The binder covered a mostly helical surface of its target, a carboxymuconolactone decarboxylase family protein from Miltoncostaea. Hydrophobic side chains ran through the middle of this patch, with polar and charged ones around its rim.

Target sequence: MTTTPSGDARLDRGRELAEQHLGEGVIERWRGVSPALEELTSAFGFADLWGRPGLSRRDRSIVAMAITATLRAEPQLGWHVRGALGAGVTPDEVREVLIAVSGLAGFPAAWTALEVAEPILAEHAAGSADGGGDAG

Starting minibinder, 84 residues: MTSQEKLTEALKRAWRLAGFGDGDDEAADIAASSFAQAVIARIQRDIDDGDEESAERFLDLYNALLEENGFEPVTLDEIRALRN

Predicted complex (target, then binder):
């Protein structure tokens, strides 16, 4: 268990949303850099912003992939691709988002983004086909 | 530097260290300044709503981040003064 209840409901909800989207270990990783950044990101960035009901988790994941691909934030793109798959975005839809980046932000950013995403998409597809096996 | 500019710089530095990009281009500045503005607006709304506990909590987190990055902390009165 990478998240321990803090007694602060907003922070706890934010941490839960962050791990749901970005994976186990993200809170520990952020705290290793800056506990204040982690708590601000969790309590505000996730609980108050990411958790807003106006866009679905799926749609927010699409926005996040497009932004991180455009900015060439490769580690963050990888996390958002995984989160998008967990929110019900399909591998084909992920590819469509990253292809759209080529027309709006330039081909090199889109190519790099696809190179980041494709191993993750292959892992997801193999897991779905094998019932959880990691076939590469 | 204004209080908002300090918060923007602190966010950029911390995000870079946490792996949220390279941290020194126009895109990073826009992302950090937008997030800083949103946090400030949240604190101001909490003050206006009389939710001092929430306002102080977010201010404490923001000040911890500023201090980790070598900036002097800000007060609730300074945040009030930034009203937009």
């Amino acid at each position: 268990m990478t998240t321990t209840p803090s007694g602060d409901a907003r922070l706890d909800r934010g941490r839960e949303l962050a791990e749901q989207h970005l994976g186990e270990g993200v809170i520990e990783r952020w705290r290793g850099v800056s506990p204040a950044l982690e708590e601000l990101t969790s309590a505000f960035g996730f609980a108050d912003l990411w958790g807003r009901p106006g866009l679905s988790r799926r749609d927010r994941s699409i926005v996040a992939m497009a932004i991180t691909a455009t900015l060439r934030a490769e580690p963050q793109l990888g996390w958002h691709v995984r989160g998008a798959l967990g929110a019900g975005v399909t591998p084909d839809e992920v590819r469509e988002v990253l292809i759209a980046v080529s027309g709006l932000a330039g081909f090199p950013a889109a190519w790099t983004a696809l190179e980041v995403a494709e191993p993750i998409l292959a892992e997801h597809a193999a897991g779905s086909a094998d019932g959880g096996g990691d076939a590469g | 530097m204004t209080s908002q500019e300090k918060l923007t710089e602190a966010l950029k530095r911390a995000w870079r260290l946490a792996g949220f990009g390279d941290g020194d281009d126009e895109a990073a500045d826009i992302a950090a300044s937008s997030f800083a503005q949103a946090v400030i607006a949240r604190i101001q709304r909490d003050i206006d709503d009389g939710d001092e506990e929430s306002a102080e909590r977010f201010l404490d987190l923001y000040n911890a981040l500023l201090e980790e990055n070598g900036f002097e902390p800000v007060t609730l009165d300074e945040i009030r003064a930034l009203r937009n």

The binder's first three helices lay over target Leu37, Leu40 and Phe44, and a loop reached toward target Gln76. All structures and changes in binding were computed, not measured. Each candidate was made from the baseline, the best design up to that point.

## Candidate 1: F58M

Binder Phe58, in helix 3, rested against target Arg10, Ala43 and Phe44. The modeled complex suggested that F58M left binding essentially unchanged, so the baseline stood. Methionine retained only the Phe44 contact, while binder Glu68 picked up target Ala36. A flexible hydrophobic chain could apparently stand in for the ring.

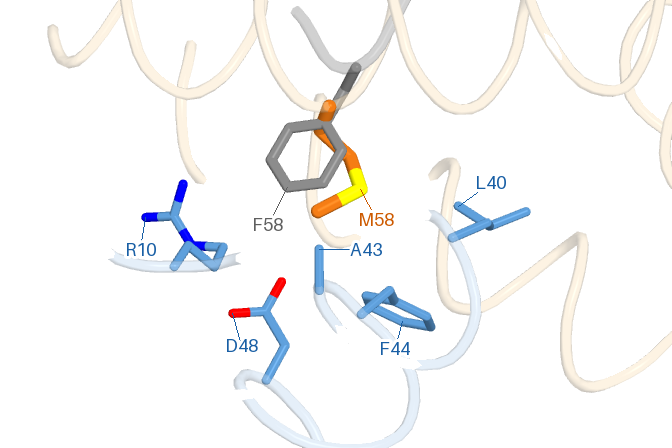
F58M beside target Arg10, Ala43 and Phe44, with the old side chain gray, the new one orange and target residues blue. In every panel, a dashed line is a polar contact in that particular model; a bond that most other predictions lack is treated as absent in the text.

## Candidate 2: E68I

Binder Glu68, further along helix 3, hydrogen-bonded to target Ser34. The E68I variant was predicted to bind far worse and was dropped. It had no reliable placement on the target. Isoleucine's side chain cannot accept a hydrogen bond, so the replacement probably removed a polar anchor.

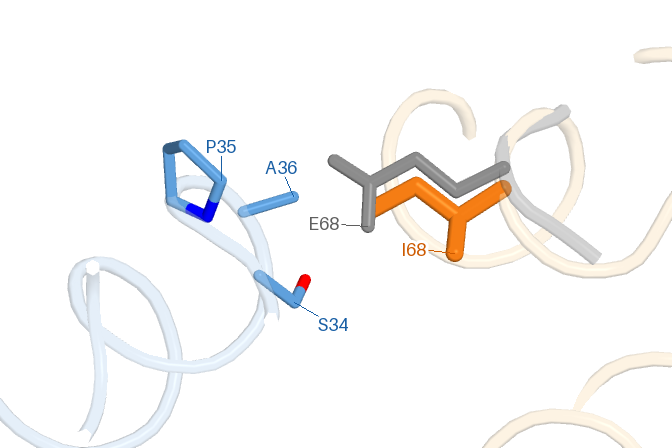
E68I laid onto the earlier pose, near target Ser34, Pro35 and Ala36.

## Candidate 3: W15E/F35L/S54E

In the binder, Trp15 touched target Leu37, Phe35 covered target Leu40, Phe44 and Gly45, and Ser54 hydrogen-bonded to target Arg10. After W15E/F35L/S54E, the binder was expected to hold far more loosely, and the baseline stayed. No dependable complex emerged. Losing two aromatic contacts was a plausible cause, though the three effects could not be separated.

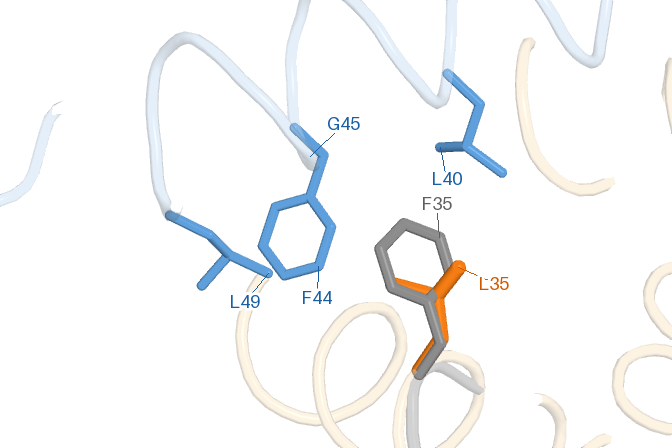
F35L overlaid on the earlier pose, with target Leu40, Phe44 and Gly45.

## Candidate 4: F35I

Here binder Phe35, on helix 2 over target Leu40, Phe44 and Gly45, was replaced alone. Carrying F35I, the modeled complex appeared far less stable than the baseline, which was retained. Its geometry was uncertain. Glycine leaves room on a helix surface, and a flat ring probably filled that space as the shorter, branched isoleucine could not.

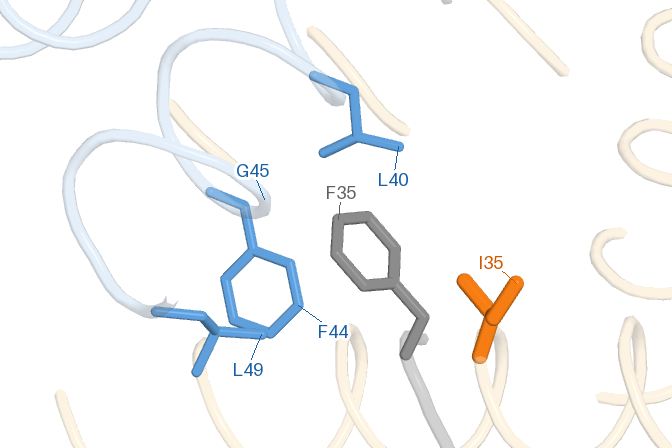
F35I with target Leu40, Phe44, Gly45 and Leu49.

## Candidate 5: F58V

Valine replaced binder Phe58, the ring against target Arg10, Ala43 and Phe44. In a word, the prediction for F58V was worse, and it was set aside. The binder could not be placed with confidence. Since methionine had been tolerated, I would suspect insufficient reach toward Phe44 more than lost aromaticity.

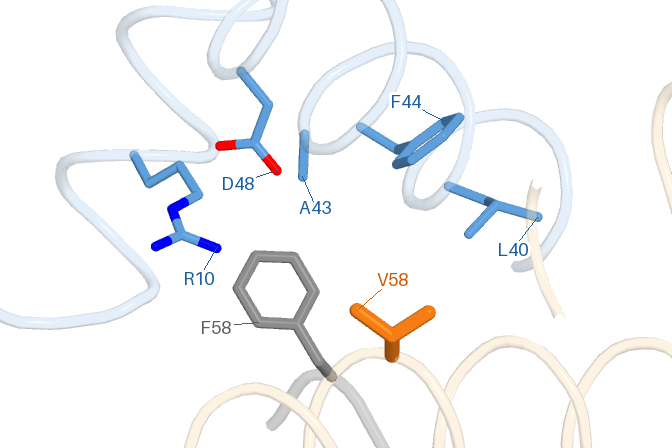
F58V among target Arg10, Ala43 and Phe44.

## Candidate 6: F20S

Binder Phe20, in the loop after helix 1, leaned on target Trp30 and Gln76. F20S was classed as preserving predicted affinity, leaving the baseline in place. Serine only grazed Gln76, which suggested that the ring contributed little in this design.

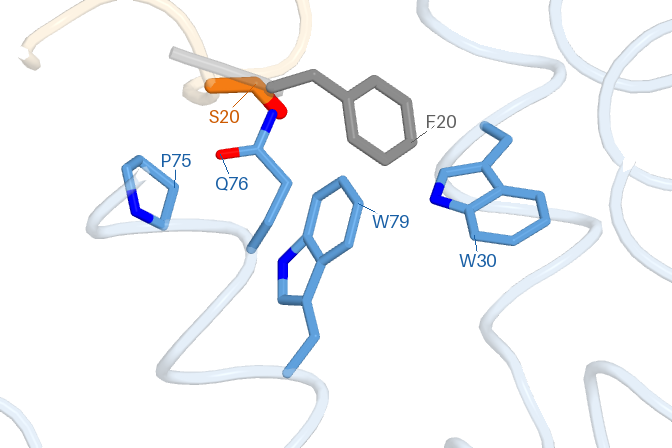
F20S near target Trp30, Gln76 and Trp79.

## Candidate 7: F35L/S54Y/E68M

These replacements involved binder Phe35, over target Leu40, Phe44 and Gly45, and binder Ser54 and Glu68, hydrogen-bonded to target Arg10 and Ser34 respectively. Modeling suggested that together they greatly loosened binding, and none was kept. There was no trustworthy pose to inspect. Positions 35 and 68 had each proved sensitive alone, so the result said little about tyrosine at 54.

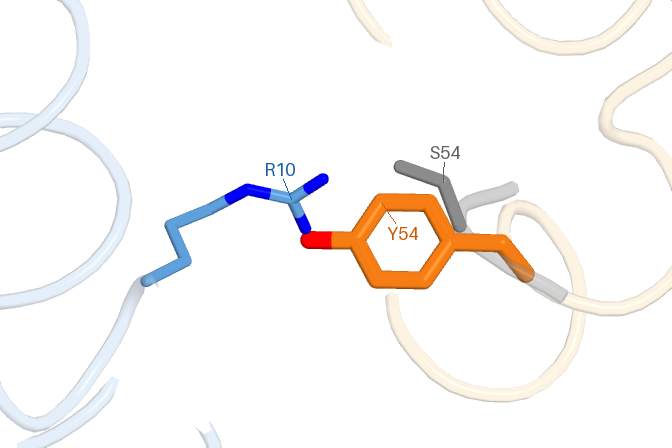
S54Y superimposed on the earlier pose, beside target Arg10.

## Candidate 8: W15Y

Binder Trp15, in helix 1, lay against target Leu37. The W15Y variant was predicted to bind better and became the baseline. Tyrosine kept the Leu37 contact, while binder Glu68 gained target Ala36 and binder Leu61 lost target Leu40. The smaller ring may have let the helices settle differently, but the contacts offered no clear explanation.

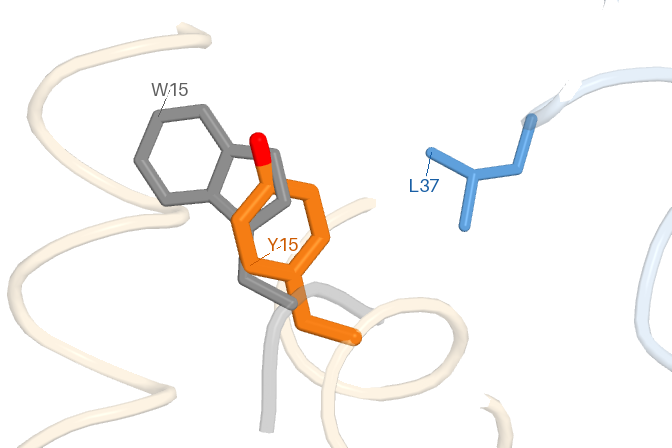
W15Y against target Leu37.

## Candidate 9: F20I

In this baseline, binder Phe20 rested on target Gln76. After F20I, the binder was expected to bind much as before, and the replacement was not adopted. Isoleucine maintained the contact, and binder Asp22 came near the similarly charged target Glu74. Again the ring seemed dispensable.

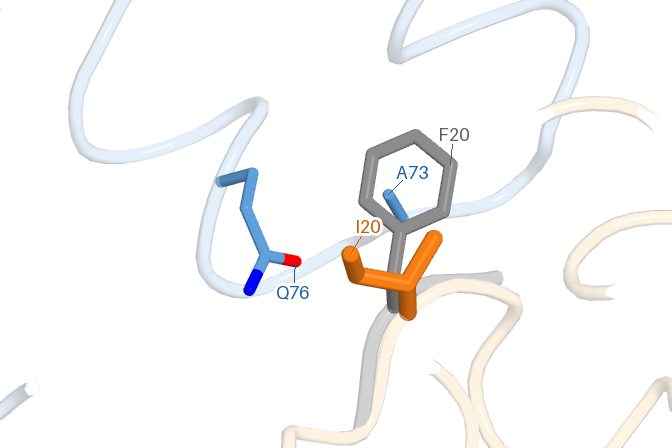
F20I near target Ala73 and Gln76, with the old binder laid onto the new pose.

## Candidate 10: L65K

Binder Leu65, in helix 3, sat on target Ala36 and Leu37. With L65K, the computed complex appeared much less stable, so leucine stayed. No convincing arrangement was found. The likely cost was pushing a charged amine, which prefers water, onto a nonpolar surface.

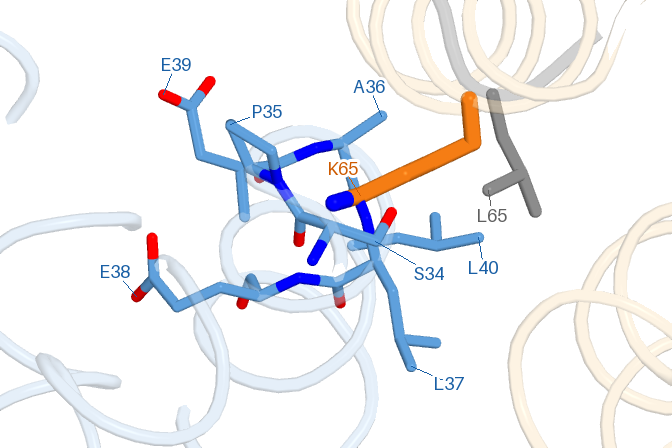
L65K placed on the earlier pose, near target Ala36, Leu37 and Leu40.

## Candidate 11: L65M

The same binder leucine, against target Ala36 and Leu37, next became methionine. I would sum up the predicted binding of L65M as worse, and the baseline held. Methionine reached both residues, and binder Leu61 regained target Leu40, but binder Phe58 lost a contact with target Asp48. Leucine's shape seemed to matter along with its hydrophobicity.

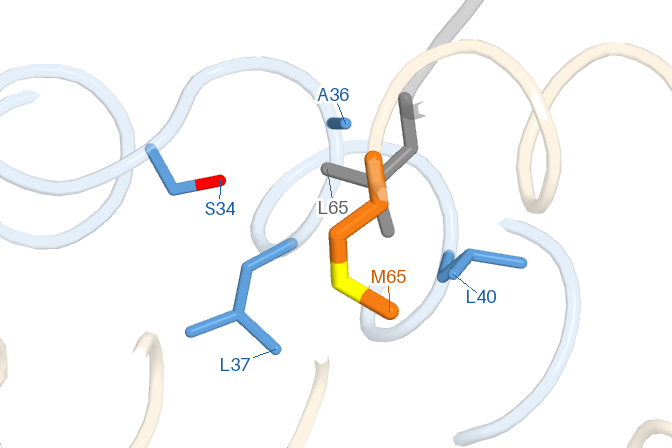
L65M with target Ala36, Leu37 and Leu40.

## Candidate 12: R42F

Binder Arg42, in helix 2, lay along target Phe44 and formed a salt bridge with Asp48, close to the target's positive Arg10. R42F was computed to lower affinity sharply and was discarded. The pose was unresolved. Presumably the salt bridge was worth more than any relief from repulsion between the arginines.

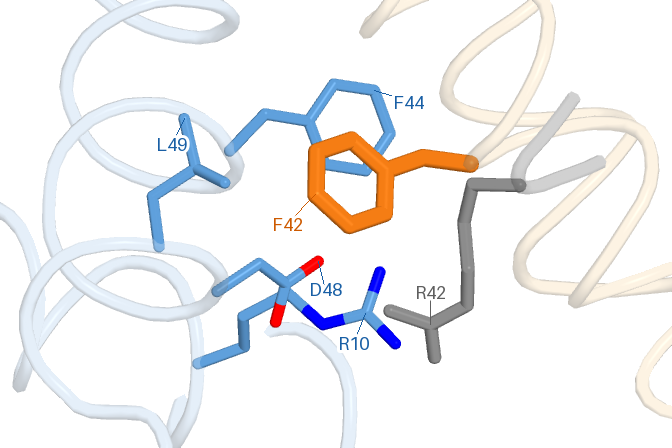
R42F near target Arg10, Phe44 and Asp48.

## Candidate 13: L17R/R57F/F58Y

Binder Leu17 brushed target Val33, binder Arg57 formed a salt bridge with target Asp8, and binder Phe58 touched target Arg10, Ala43, Phe44 and Asp48. The model suggested that L17R/R57F/F58Y greatly tightened binding, and all three entered the baseline.

Tyr58 preserved most of the ring's packing and added hydrogen bonds to target Arg10, Asp48 and the Ala43 backbone. Phe57 traded the salt bridge for packing against target Gly7, Arg10 and Ala43, while Arg17 only skimmed target Val33 and Ser34. Among other gains, the backbone of binder Gly21 hydrogen-bonded to target Gln76. The two aromatic replacements looked the likeliest contributors, though neither was tested alone.

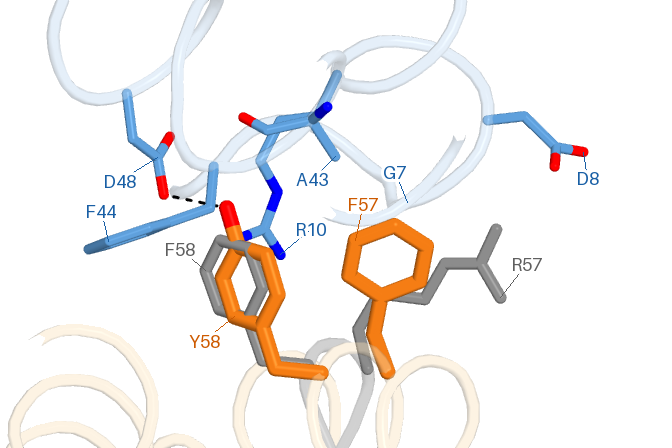
F58Y and R57F with target Gly7, Asp8, Arg10, Ala43, Phe44 and Asp48.

## Candidate 14: L82V

Binder Leu82, in helix 4, had no persistent contact with the target. The L82V variant was predicted to bind about as well and was not carried forward. Valine made no lasting contact either, consistent with a position outside the interface.

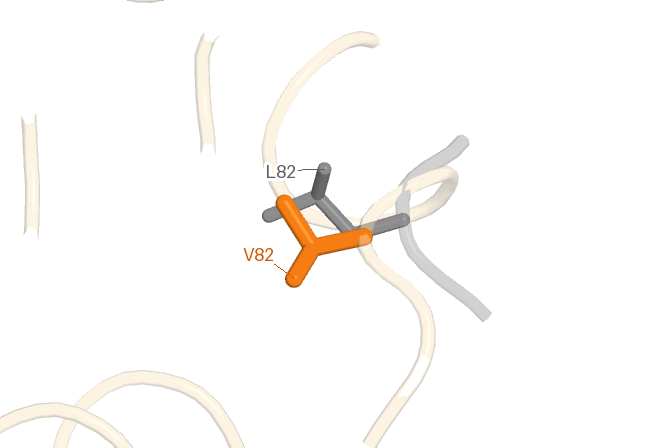
L82V, with no target residue close enough to draw.

## Candidate 15: D22G

Binder Asp22, in the loop after helix 1, pressed against target Pro75. After D22G, the binder was expected to bind more tightly, and this became the baseline. Glycine scarcely reached Pro75, so added packing was no explanation. Removing a negative charge near target Glu74, or giving the backbone more freedom, may have helped.

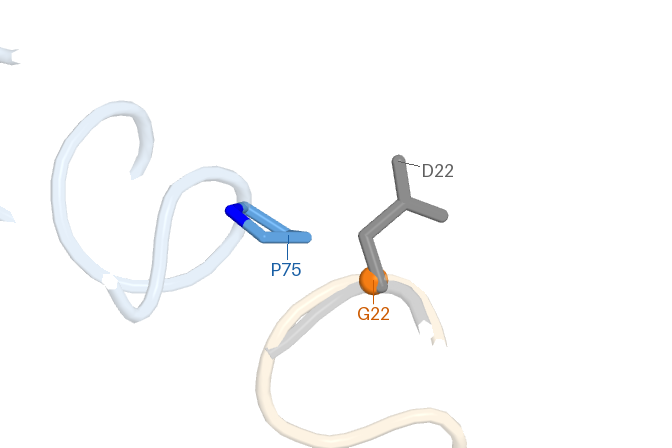
D22G beside target Pro75.

## Candidate 16: R17K/L61F/E68Q

Binder Arg17 touched target Val33, binder Leu61 lay on target Glu39 and Leu40, and binder Glu68 hydrogen-bonded to target Ser34 and the Ala36 backbone. Carrying R17K/L61F/E68Q, the predicted complex appeared far less stable, and the set was rejected.

Lys17 added a hydrogen bond to the Val33 backbone and Phe61 kept leucine's partners, but Gln68 held only Ser34. Binder Tyr58 also lost its bond to target Asp48, and binder Leu65 lost target Leu37 and Leu40. The bulkier ring or the loss of glutamate's charge might have unseated helix 3.

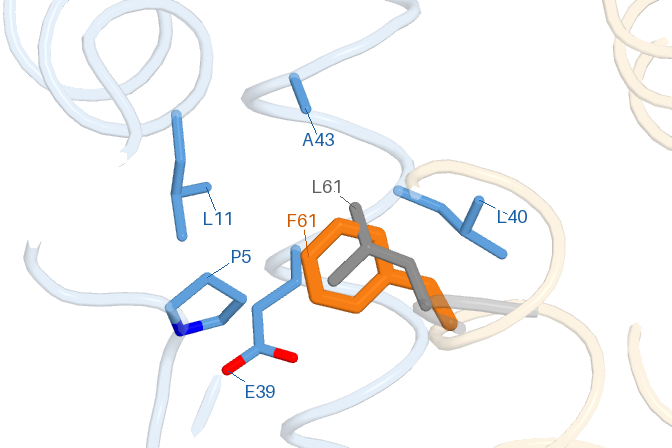
L61F near target Glu39, Leu40 and Ala43.

## Candidate 17: R17Q/A27E/L65I

Binder Arg17 rested on target Val33, binder Ala27 lightly touched target Leu71, and binder Leu65 covered target Ala36, Leu37 and Leu40. My word for the predicted binding of R17Q/A27E/L65I would be worse, and the baseline remained.

Gln17 hardly met Val33, Glu27 hydrogen-bonded to the backbone of target Glu74, and Ile65 retained all three partners. Despite some new packing elsewhere, binder Gly21 and Glu68 lost their bonds to target Gln76 and Ala36 respectively. Those losses may have outweighed the gains, but no single replacement could be blamed.

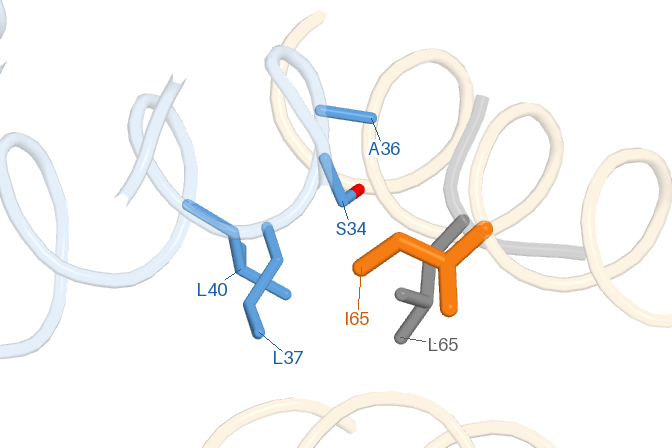
L65I with target Ser34, Ala36, Leu37 and Leu40.

## Candidate 18: E56Q

Binder Glu56 belonged to helix 3 but made no consistent target contact. E56Q was computed to preserve affinity, and the baseline was unchanged. Glutamine likewise found no partner, so this charge probably mattered little.

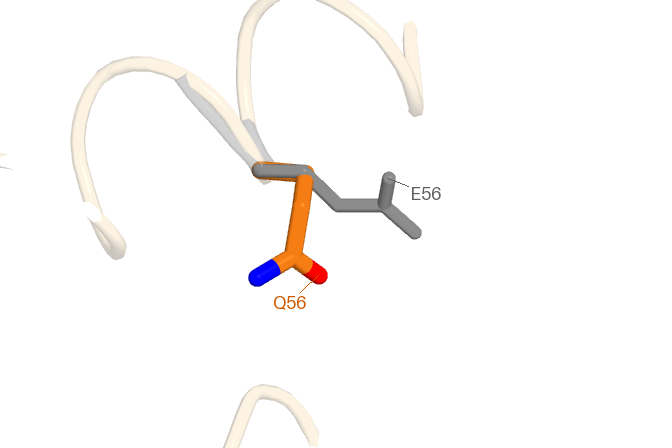
E56Q, with no target residue near enough to show.

## Candidate 19: F20H

Binder Phe20 by now lay against both target Ala73 and Gln76. The modeled complex suggested that F20H loosened binding, so phenylalanine stayed. Histidine made only a glancing contact with Gln76. Serine and isoleucine had been tolerated before the Ala73 contact formed, so the ring may have become more useful in the later baseline.

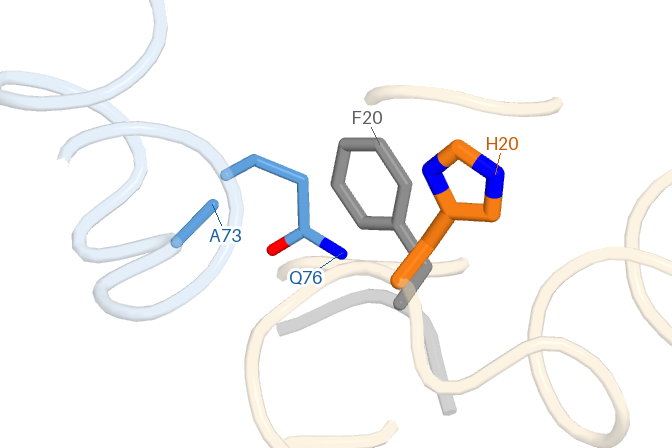
F20H beside target Ala73 and Gln76.

## The resulting design

The best design overall was candidate 15, carrying W15Y/L17R/D22G/R57F/F58Y. It was predicted to bind far better than the start, with a confidently modeled interface.

Final sequence: MTSQEKLTEALKRAYRRAGFGGGDDEAADIAASSFAQAVIARIQRDIDDGDEESAEFYLDLYNALLEENGFEPVTLDEIRALRN

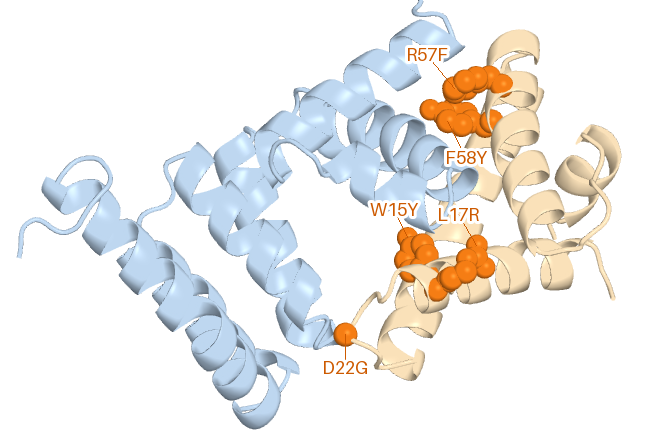
The whole final complex, with the target pale blue, the binder pale orange and side chains that differ from the start as orange spheres.

The predictions favored a closely fitted hydrophobic center: binder Phe35 over target Leu40, Phe44 and Gly45, with binder Leu65 and Tyr15 against target Leu37. Around it they favored polar anchors, with binder Arg42 paired to target Asp48 and binder Glu68 bonded to target Ser34 and the Ala36 backbone. Aromatic residues at binder 57 and 58, the latter bearing a hydrogen-bonding hydroxyl, were favored as part of a set with Arg17. In the binder's loop, glycine was preferred to aspartate at 22, and phenylalanine to histidine at 20.

The predictions argued against branched aliphatic residues at binder 35, a short side chain at 58, charge or altered shape at 65, and hydrophobic replacements for the anchors at 42 and 68. Conservative changes at binder 56 and 82, outside the contact surface, made little predicted difference.